# Minibinder mutations against a PilZ domain-containing protein

The binder covers a patch of strands and neighbouring loops on a PilZ domain-containing protein from Alphaproteobacteria. This surface mixes charged side chains with aromatic and small nonpolar ones. All structures and binding outcomes here are computed, not measured.

Target sequence: MIWNYVREQKPRATNRRRYRRHTVAQMRAEIDQTKARIQDISEASVRVIGAPSWLVPGQGIAMRLIFPTPKKEIRIPIYGQVLRRSEIGLIVIYSRPLDHWSISFKTLIDAGHNLVSA

Starting binder, 84 residues: DEDEDEDEKEELVDRLMREQERARDRLQERFKKELGFSHPGDPAARAILRDDPNSPRARAIRAFLRLNNRMVRRFYLLFVAILQ

Modelled complex:
Amino acid sequence: MIWNYVREQKPRATNRRRYRRHTVAQMRAEIDQTKARIQDISEASVRVIGAPSWLVPGQGIAMRLIFPTPKKEIRIPIYGQVLRRSEIGLIVIYSRPLDHWSISFKTLIDAGHNLVSA
Amino acid sequence: DEDEDEDEKEELVDRLMREQERARDRLQERFKKELGFSHPGDPAARAILRDDPNSPRARAIRAFLRLNNRMVRRFYLLFVAILQ
């Protein structure tokens, strides 16, 4: 019953804005039981290296972004859609996972950059 | 208490992610049985979408992508509900 009332939601429009892309060491994407490497990420898209081969453009994906922080790994579930698969990785556009994502995203990215500042 | 509750929620999400993987496998088996491709990214399926986009087979391939996306979206909503 609950499944019949859930509206399908696609990531849209946010990928057309130009957001800064960040590279954070050891950032990963958990897809099914695979922890694939994130090459870079923005507020609205992520580039994944080593993602499962069955993922193709137009396909929806529920996955977790794994942000390394000094305290612990922060795992954020996202809903995205594959935009492109290329030799440089799988490009996934994703919807905002939280209210005020721009603020939360910047905080998580900054925390990841501080892990190796010593 | 709060740490134990968070571990239990994460464990439940991990189990549901495994259920999603099994559900995807079942959809891909139906796709293979009905259309003869291993998954929608099969080079032959991609060729049909590129070269014959208005064909019944192209429409069937897109229908399976929509079914997959609906299934995945429903799992995502469960993940969010559990972790909030």

The binder's first helix faces the target's Glu30, Asp32, Gln33 and Arg64. Its third helix crosses the target's Gly58 to Ala62 and Pro77 to Tyr79. Each mutant is compared with the parent sequence, meaning the best design so far, and its mutations carry forward only if it improves on that design.

## M17S + N69V + R74F

With M17S + N69V + R74F, predicted binding weakens sharply. In the parent, binder Met17 rests against target Glu30, binder Asn69 hydrogen-bonds to the target backbone at Gly58 and Gly60, and binder Arg74 has no lasting contact. Valine cannot make those side-chain bonds, but the mutant has no reliable placement and no single mutation can be blamed.

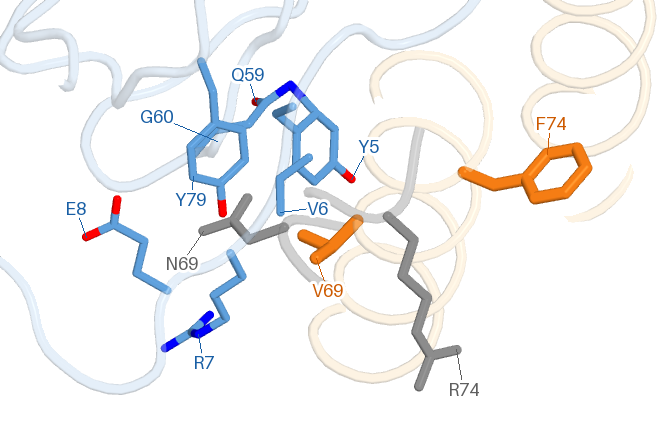
N69V and R74F near target Tyr5 to Glu8, Gln59, Gly60 and Tyr79, with old side chains gray, new ones orange and target residues blue. These views use one predicted model apiece and draw its polar contacts as dashes; only those that persist from model to model count as bonds in the text.

## E10Q

Relative to the parent sequence, E10Q gives a better predicted binder. In the first helix, Glu10 forms a salt bridge with target Arg64. Glutamine hydrogen-bonds to that arginine and also to the backbone of target Arg75, while binder Val13 gains contact with Arg64. The amide can donate as well as accept hydrogen bonds, which may explain the gain. E10Q is carried forward.

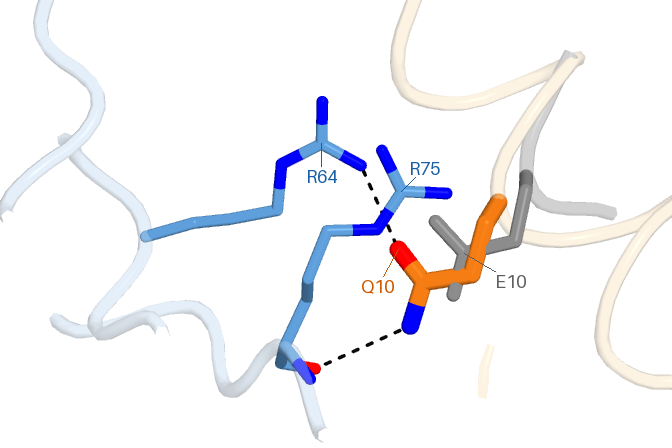
E10Q with target Arg64 and Arg75.

## R24F

When you put R24F into the binder, predicted affinity falls steeply. Arg24, in the first helix, pairs with target Asp32 and lies against target Trp54. Phenylalanine might suit the tryptophan but offers the aspartate no charge, a likely reason the complex can no longer be modelled with confidence.

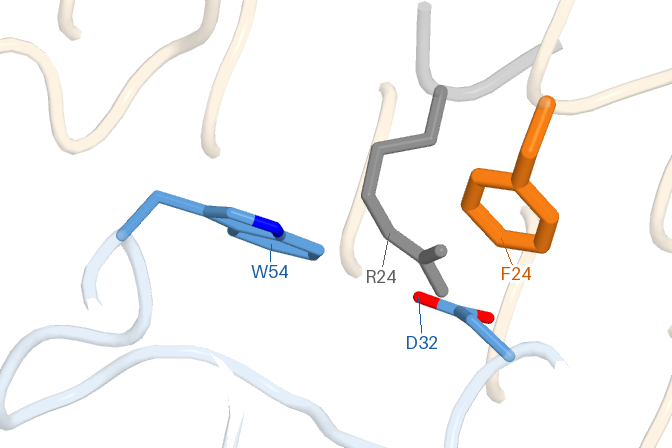
R24F with target Asp32 and Trp54.

## D14L + R18F + L77H

On this prediction, D14L + R18F + L77H would make binding much weaker. Binder Asp14 forms a salt bridge with target Arg64, whereas binder Arg18 and Leu77 only graze target Gln33 and Val6, respectively. The lost bridge is a plausible cause, though the mutant's position is too uncertain to check.

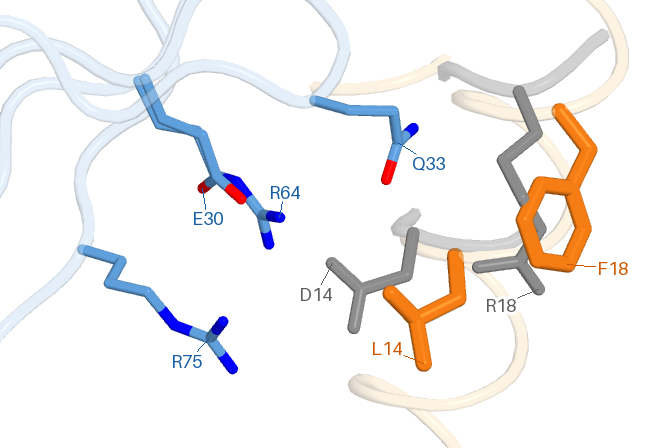
D14L and R18F, overlaid on the earlier design's pose, with target Glu30, Gln33, Arg64 and Arg75.

## V13I + E21F + Y76L

If V13I + E21F + Y76L is applied, binding is expected to drop a long way. Binder positions 13 and 21 keep their contacts with target Arg64 and Asp32. In the third helix, Tyr76 spans target Val6, Pro77, Ile78 and Tyr79, but leucine reaches only Tyr79. Binder Gln10 also loses its bond to target Arg75. Losing the broad ring may matter most, although it is not tested alone.

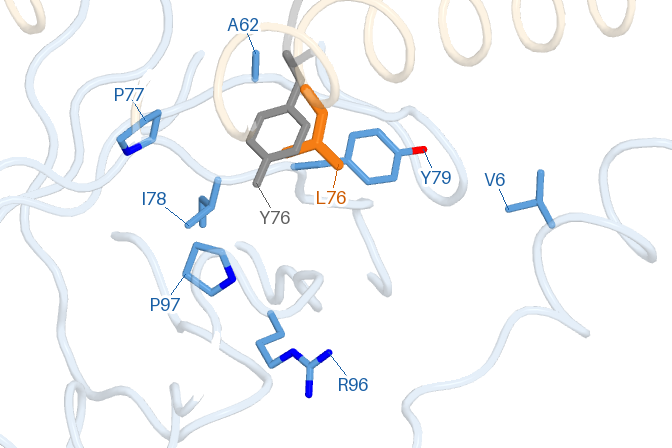
Y76L with target Val6, Ala62 and Pro77 to Tyr79.

## D14Y

The D14Y mutant falls far short of the parent sequence in predicted binding. Tyrosine gives up the salt bridge to target Arg64 and only brushes the nearby side chains. This isolates binder position 14 and suggests that its negative charge is worth having, even close to the target's acidic Glu30.

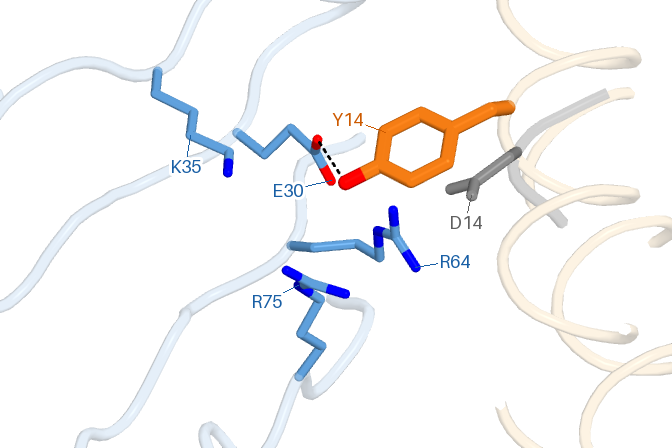
D14Y with target Glu30, Lys35, Arg64 and Arg75.

## N68H

With N68H, predicted binding improves. In the third helix, Asn68 touches target Gln59. Histidine keeps that contact, reaches target Trp54 and hydrogen-bonds to the backbone of target Gly60. A small polar ring seems to suit a site offering both an aromatic face and exposed backbone. N68H joins the parent sequence.

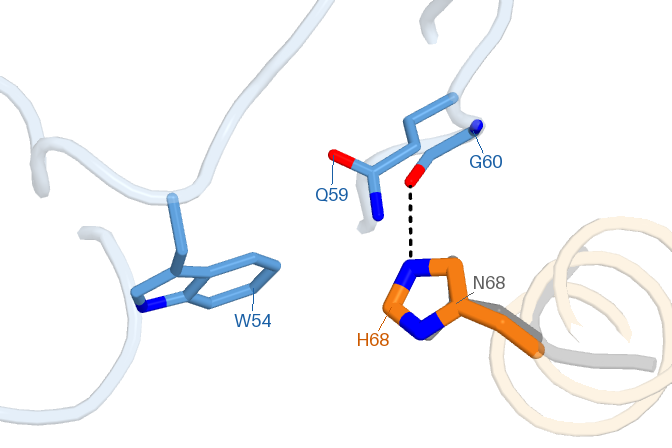
N68H with target Trp54, Gln59 and Gly60.

## D3H + H68W + R73I

Compared with the parent sequence, D3H + H68W + R73I gives a far poorer predicted binder. It removes binder Asp3's salt bridge to target Lys72, enlarges the ring beside target Trp54, and replaces binder Arg73, which leans on target Tyr79. No dependable pose emerges, and the effects cannot be separated.

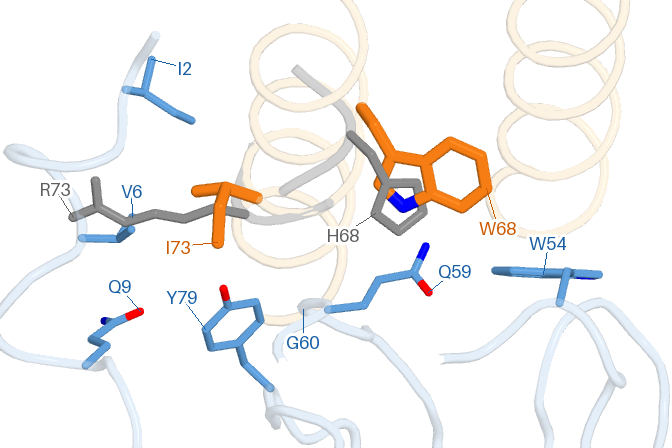
H68W and R73I with target Gln9, Trp54, Gln59, Gly60 and Tyr79.

## Q28Y

Putting Q28Y into the binder lowers predicted affinity. Gln28, in the first helix, skims target Trp54, and tyrosine makes fuller contact. However, binder His68 loses its bond to target Gly60, and binder Leu83 leaves target Tyr5. The local gain may come at the cost of fit elsewhere.

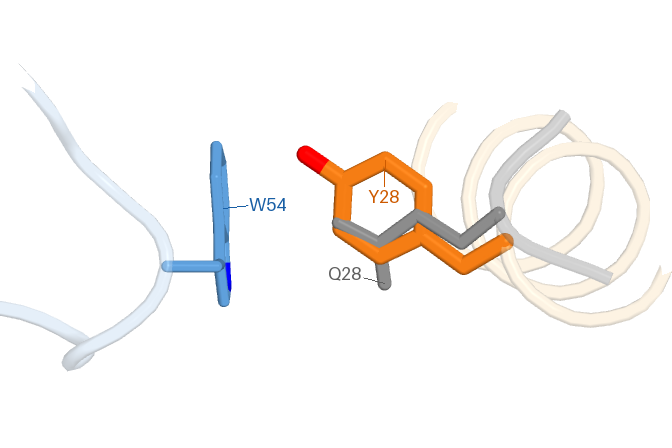
Q28Y with target Trp54.

## P40F + R46Q + I82A

On this prediction, P40F + R46Q + I82A would make binding stronger. In the binder's loop, Pro40 grazes target Gln59, while phenylalanine also brushes Trp54 and Val56. Gln46, in the second helix, sits more firmly against target Val56 than arginine does. Binder position 82 has no steady contact either way.

Elsewhere, binder Glu2, Glu6 and Gln28 gain contacts with target Ile2, Tyr5 and Trp54, respectively, though binder His68 loses its backbone bond. Credit belongs to the set, and all three mutations are kept.

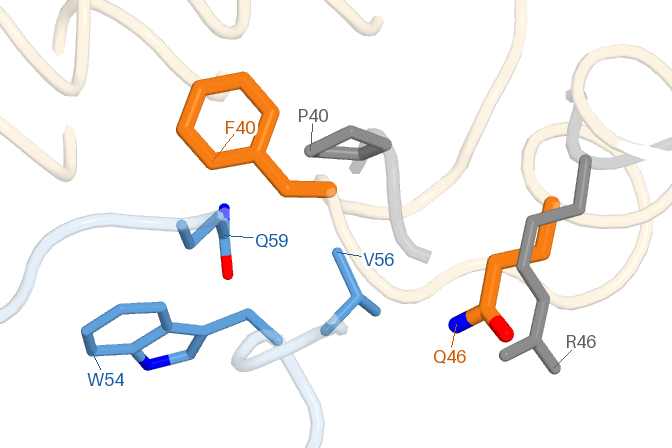
P40F and R46Q with target Trp54, Val56 and Gln59.

## R24P

If R24P is applied, predicted binding goes down sharply. Proline keeps neither the salt bridge to target Asp32 nor the contact with target Trp54, and it may also distort the helix. Together with R24F, this points to the value of arginine's charge and reach.

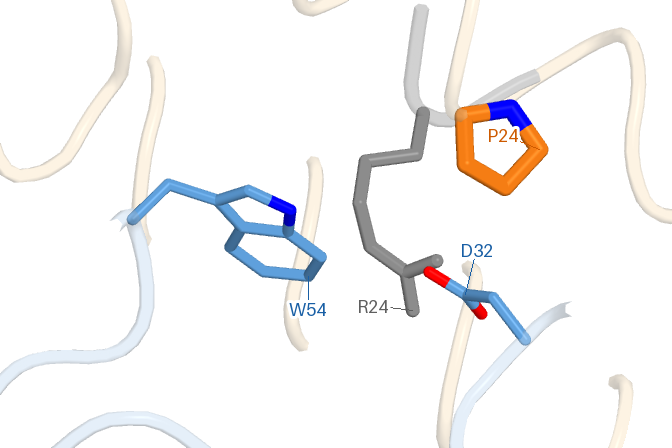
R24P with target Asp32 and Trp54.

## G41F

G41F leaves the binder far behind the parent sequence in predicted binding. Gly41, in the binder's loop, lightly touches target Ser53, Trp54 and Val56. A bulky ring may not fit there, but the modelled complex is too uncertain to show a clash.

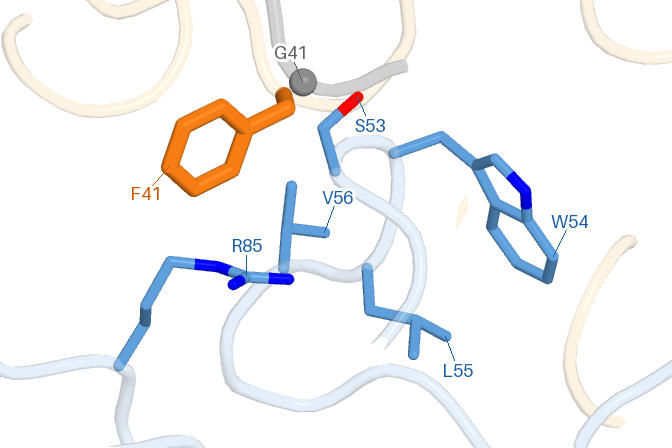
G41F with target Ser53 to Val56 and Arg85.

## V80E

With V80E, predicted binding holds about steady. Val80, late in the third helix, only skims target Tyr5 to Arg7, and glutamate finds no lasting partner. Some contacts with the target's N-terminal loop disappear at little apparent cost. The parent stays unchanged.

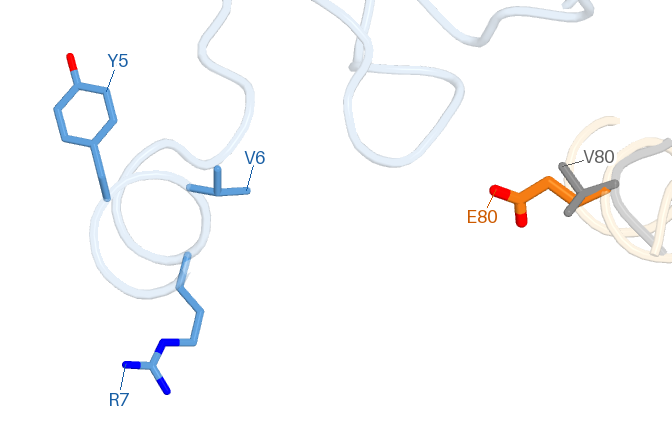
V80E with target Tyr5, Val6 and Arg7.

## V13I + Q20I + F79G

Relative to the parent sequence, V13I + Q20I + F79G gives a poorer predicted binder. Binder Ile13 adds target Pro77 to valine's contact with Arg64, while binder position 20 stays marginal. Glycine removes the contact of binder Phe79 with target Ala62 and Pro77. Lost nonpolar cover and a looser helix are plausible causes, though neither is isolated.

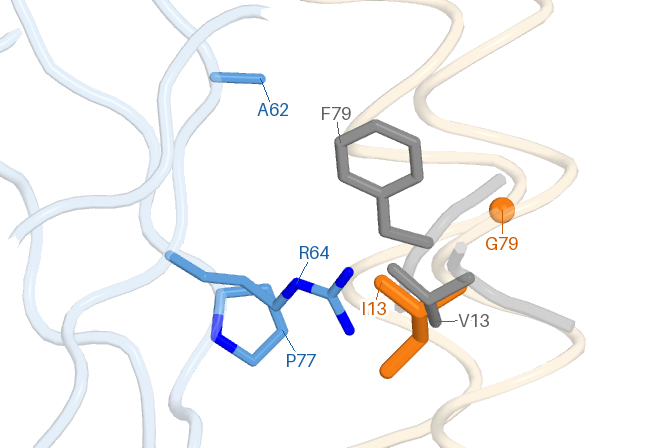
V13I and F79G with target Ala62, Arg64 and Pro77.

## E6I + H39M + Q84F

When you introduce E6I + H39M + Q84F, predicted affinity falls greatly. In the parent, binder Glu6 and Gln84 both hydrogen-bond to target Tyr5, and binder His39 nestles against target Ser53 and Trp54. All become nonpolar, and without a trustworthy pose the responsible change is unknown.

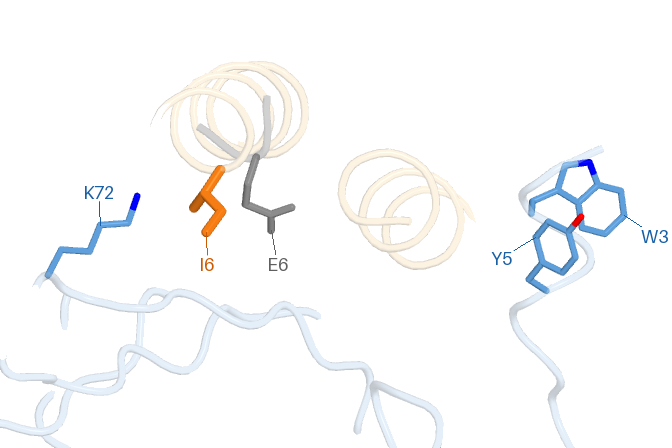
E6I with target Trp3, Tyr5 and Lys72.

## Q28F + E29A + L77D

On this prediction, Q28F + E29A + L77D would make little difference to binding. Binder Phe28 keeps glutamine's contact with target Trp54, and binder position 29 remains uninvolved. Aspartate loses the contacts of binder Leu77 with target Arg7 and Gln9. Given the Q28Y result, a ring at position 28 offers no evident benefit. The set is not kept.

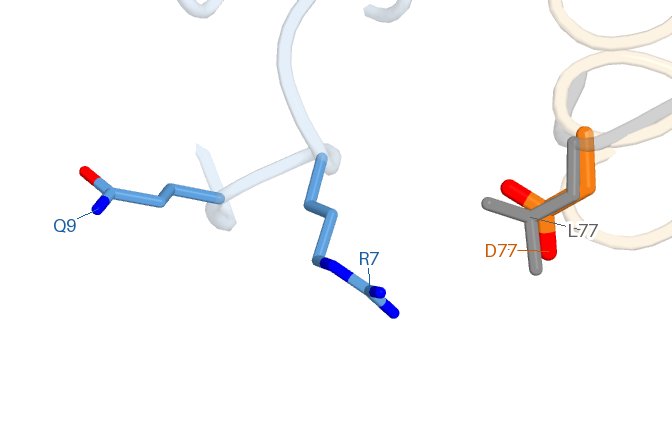
L77D with target Arg7 and Gln9.

## G41N + N69T + V80W

If G41N + N69T + V80W is applied, predicted binding stays roughly flat. Unlike glycine, binder Asn41 hydrogen-bonds to the target backbone at Ser53 and Leu55, so this position can accept a side chain. Binder Thr69 retains the bond to target Gly60 but leaves Gln59. Binder Trp80 reaches target Ile76, Pro77, Pro97 and Leu98. Lost contacts near the binder's N-terminus may offset these gains, and the parent stands.

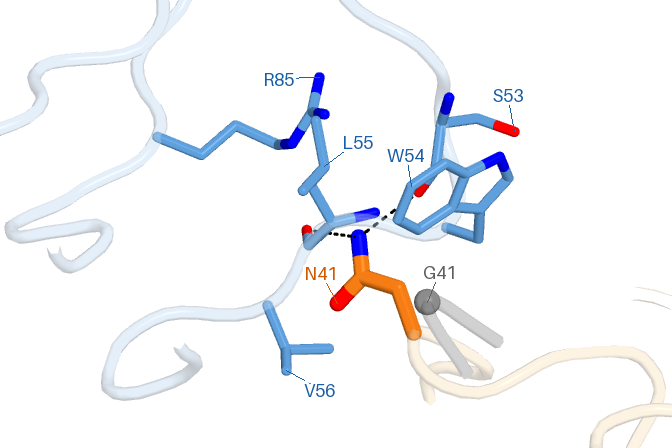
G41N with target Ser53 to Val56 and Arg85.

## V72Y

The V72Y mutant roughly matches the parent sequence in predicted binding. Val72, in the third helix, covers target Gly60 to Ala62 and Tyr79. Tyrosine trades Tyr79 for contact with target Trp54 and a hydrogen bond to target Asp32. The exchange appears even, and valine stays.

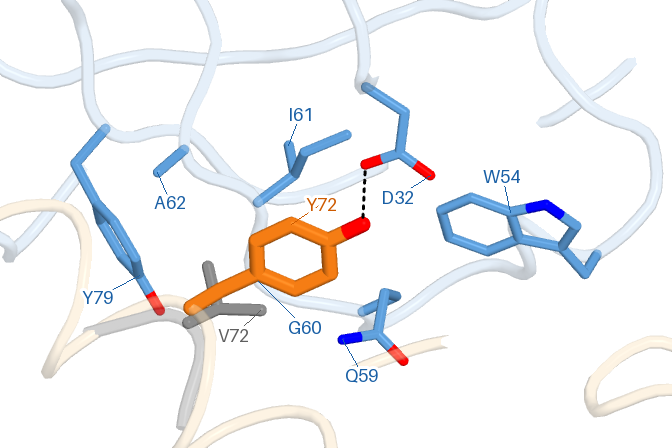
V72Y with target Asp32, Trp54, Gly60 to Ala62 and Tyr79.

## What the target wants

The best design carries E10Q + P40F + R46Q + N68H + I82A. Its predicted binding is far better than the starting binder's, and its interface is modelled with confidence.

Final sequence: DEDEDEDEKQELVDRLMREQERARDRLQERFKKELGFSHFGDPAAQAILRDDPNSPRARAIRAFLRLHNRMVRRFYLLFVAALQ

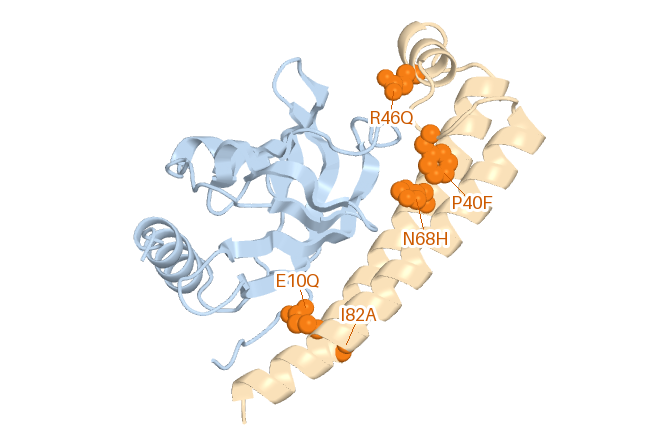
The whole final complex, with the target pale blue, the binder pale orange and side chains that differ from the start as orange spheres.

Along the binder's first helix, the predictions favor matched polar groups: Gln10 for target Arg64 and the Arg75 backbone, Asp14 for both arginines, and Arg24 for target Asp32 and Trp54.

Along the third helix, they favor histidine at 68 beside target Trp54 and a hydrogen-bonding side chain at 69 for target Gly60. Valine or tyrosine at 72 covers target Gly60 to Ala62. The rings of binder Tyr76 and Phe79 over target Ala62 and Pro77 look worth keeping, though that evidence comes from combined mutations. The same caution applies to binder Phe40 and Gln46 near target Val56.

The predictions argue against losing the charges at binder positions 14 and 24, placing phenylalanine at 41, or placing tyrosine at 28. Position 80 appears tolerant, and extra contacts alone do not guarantee stronger predicted binding.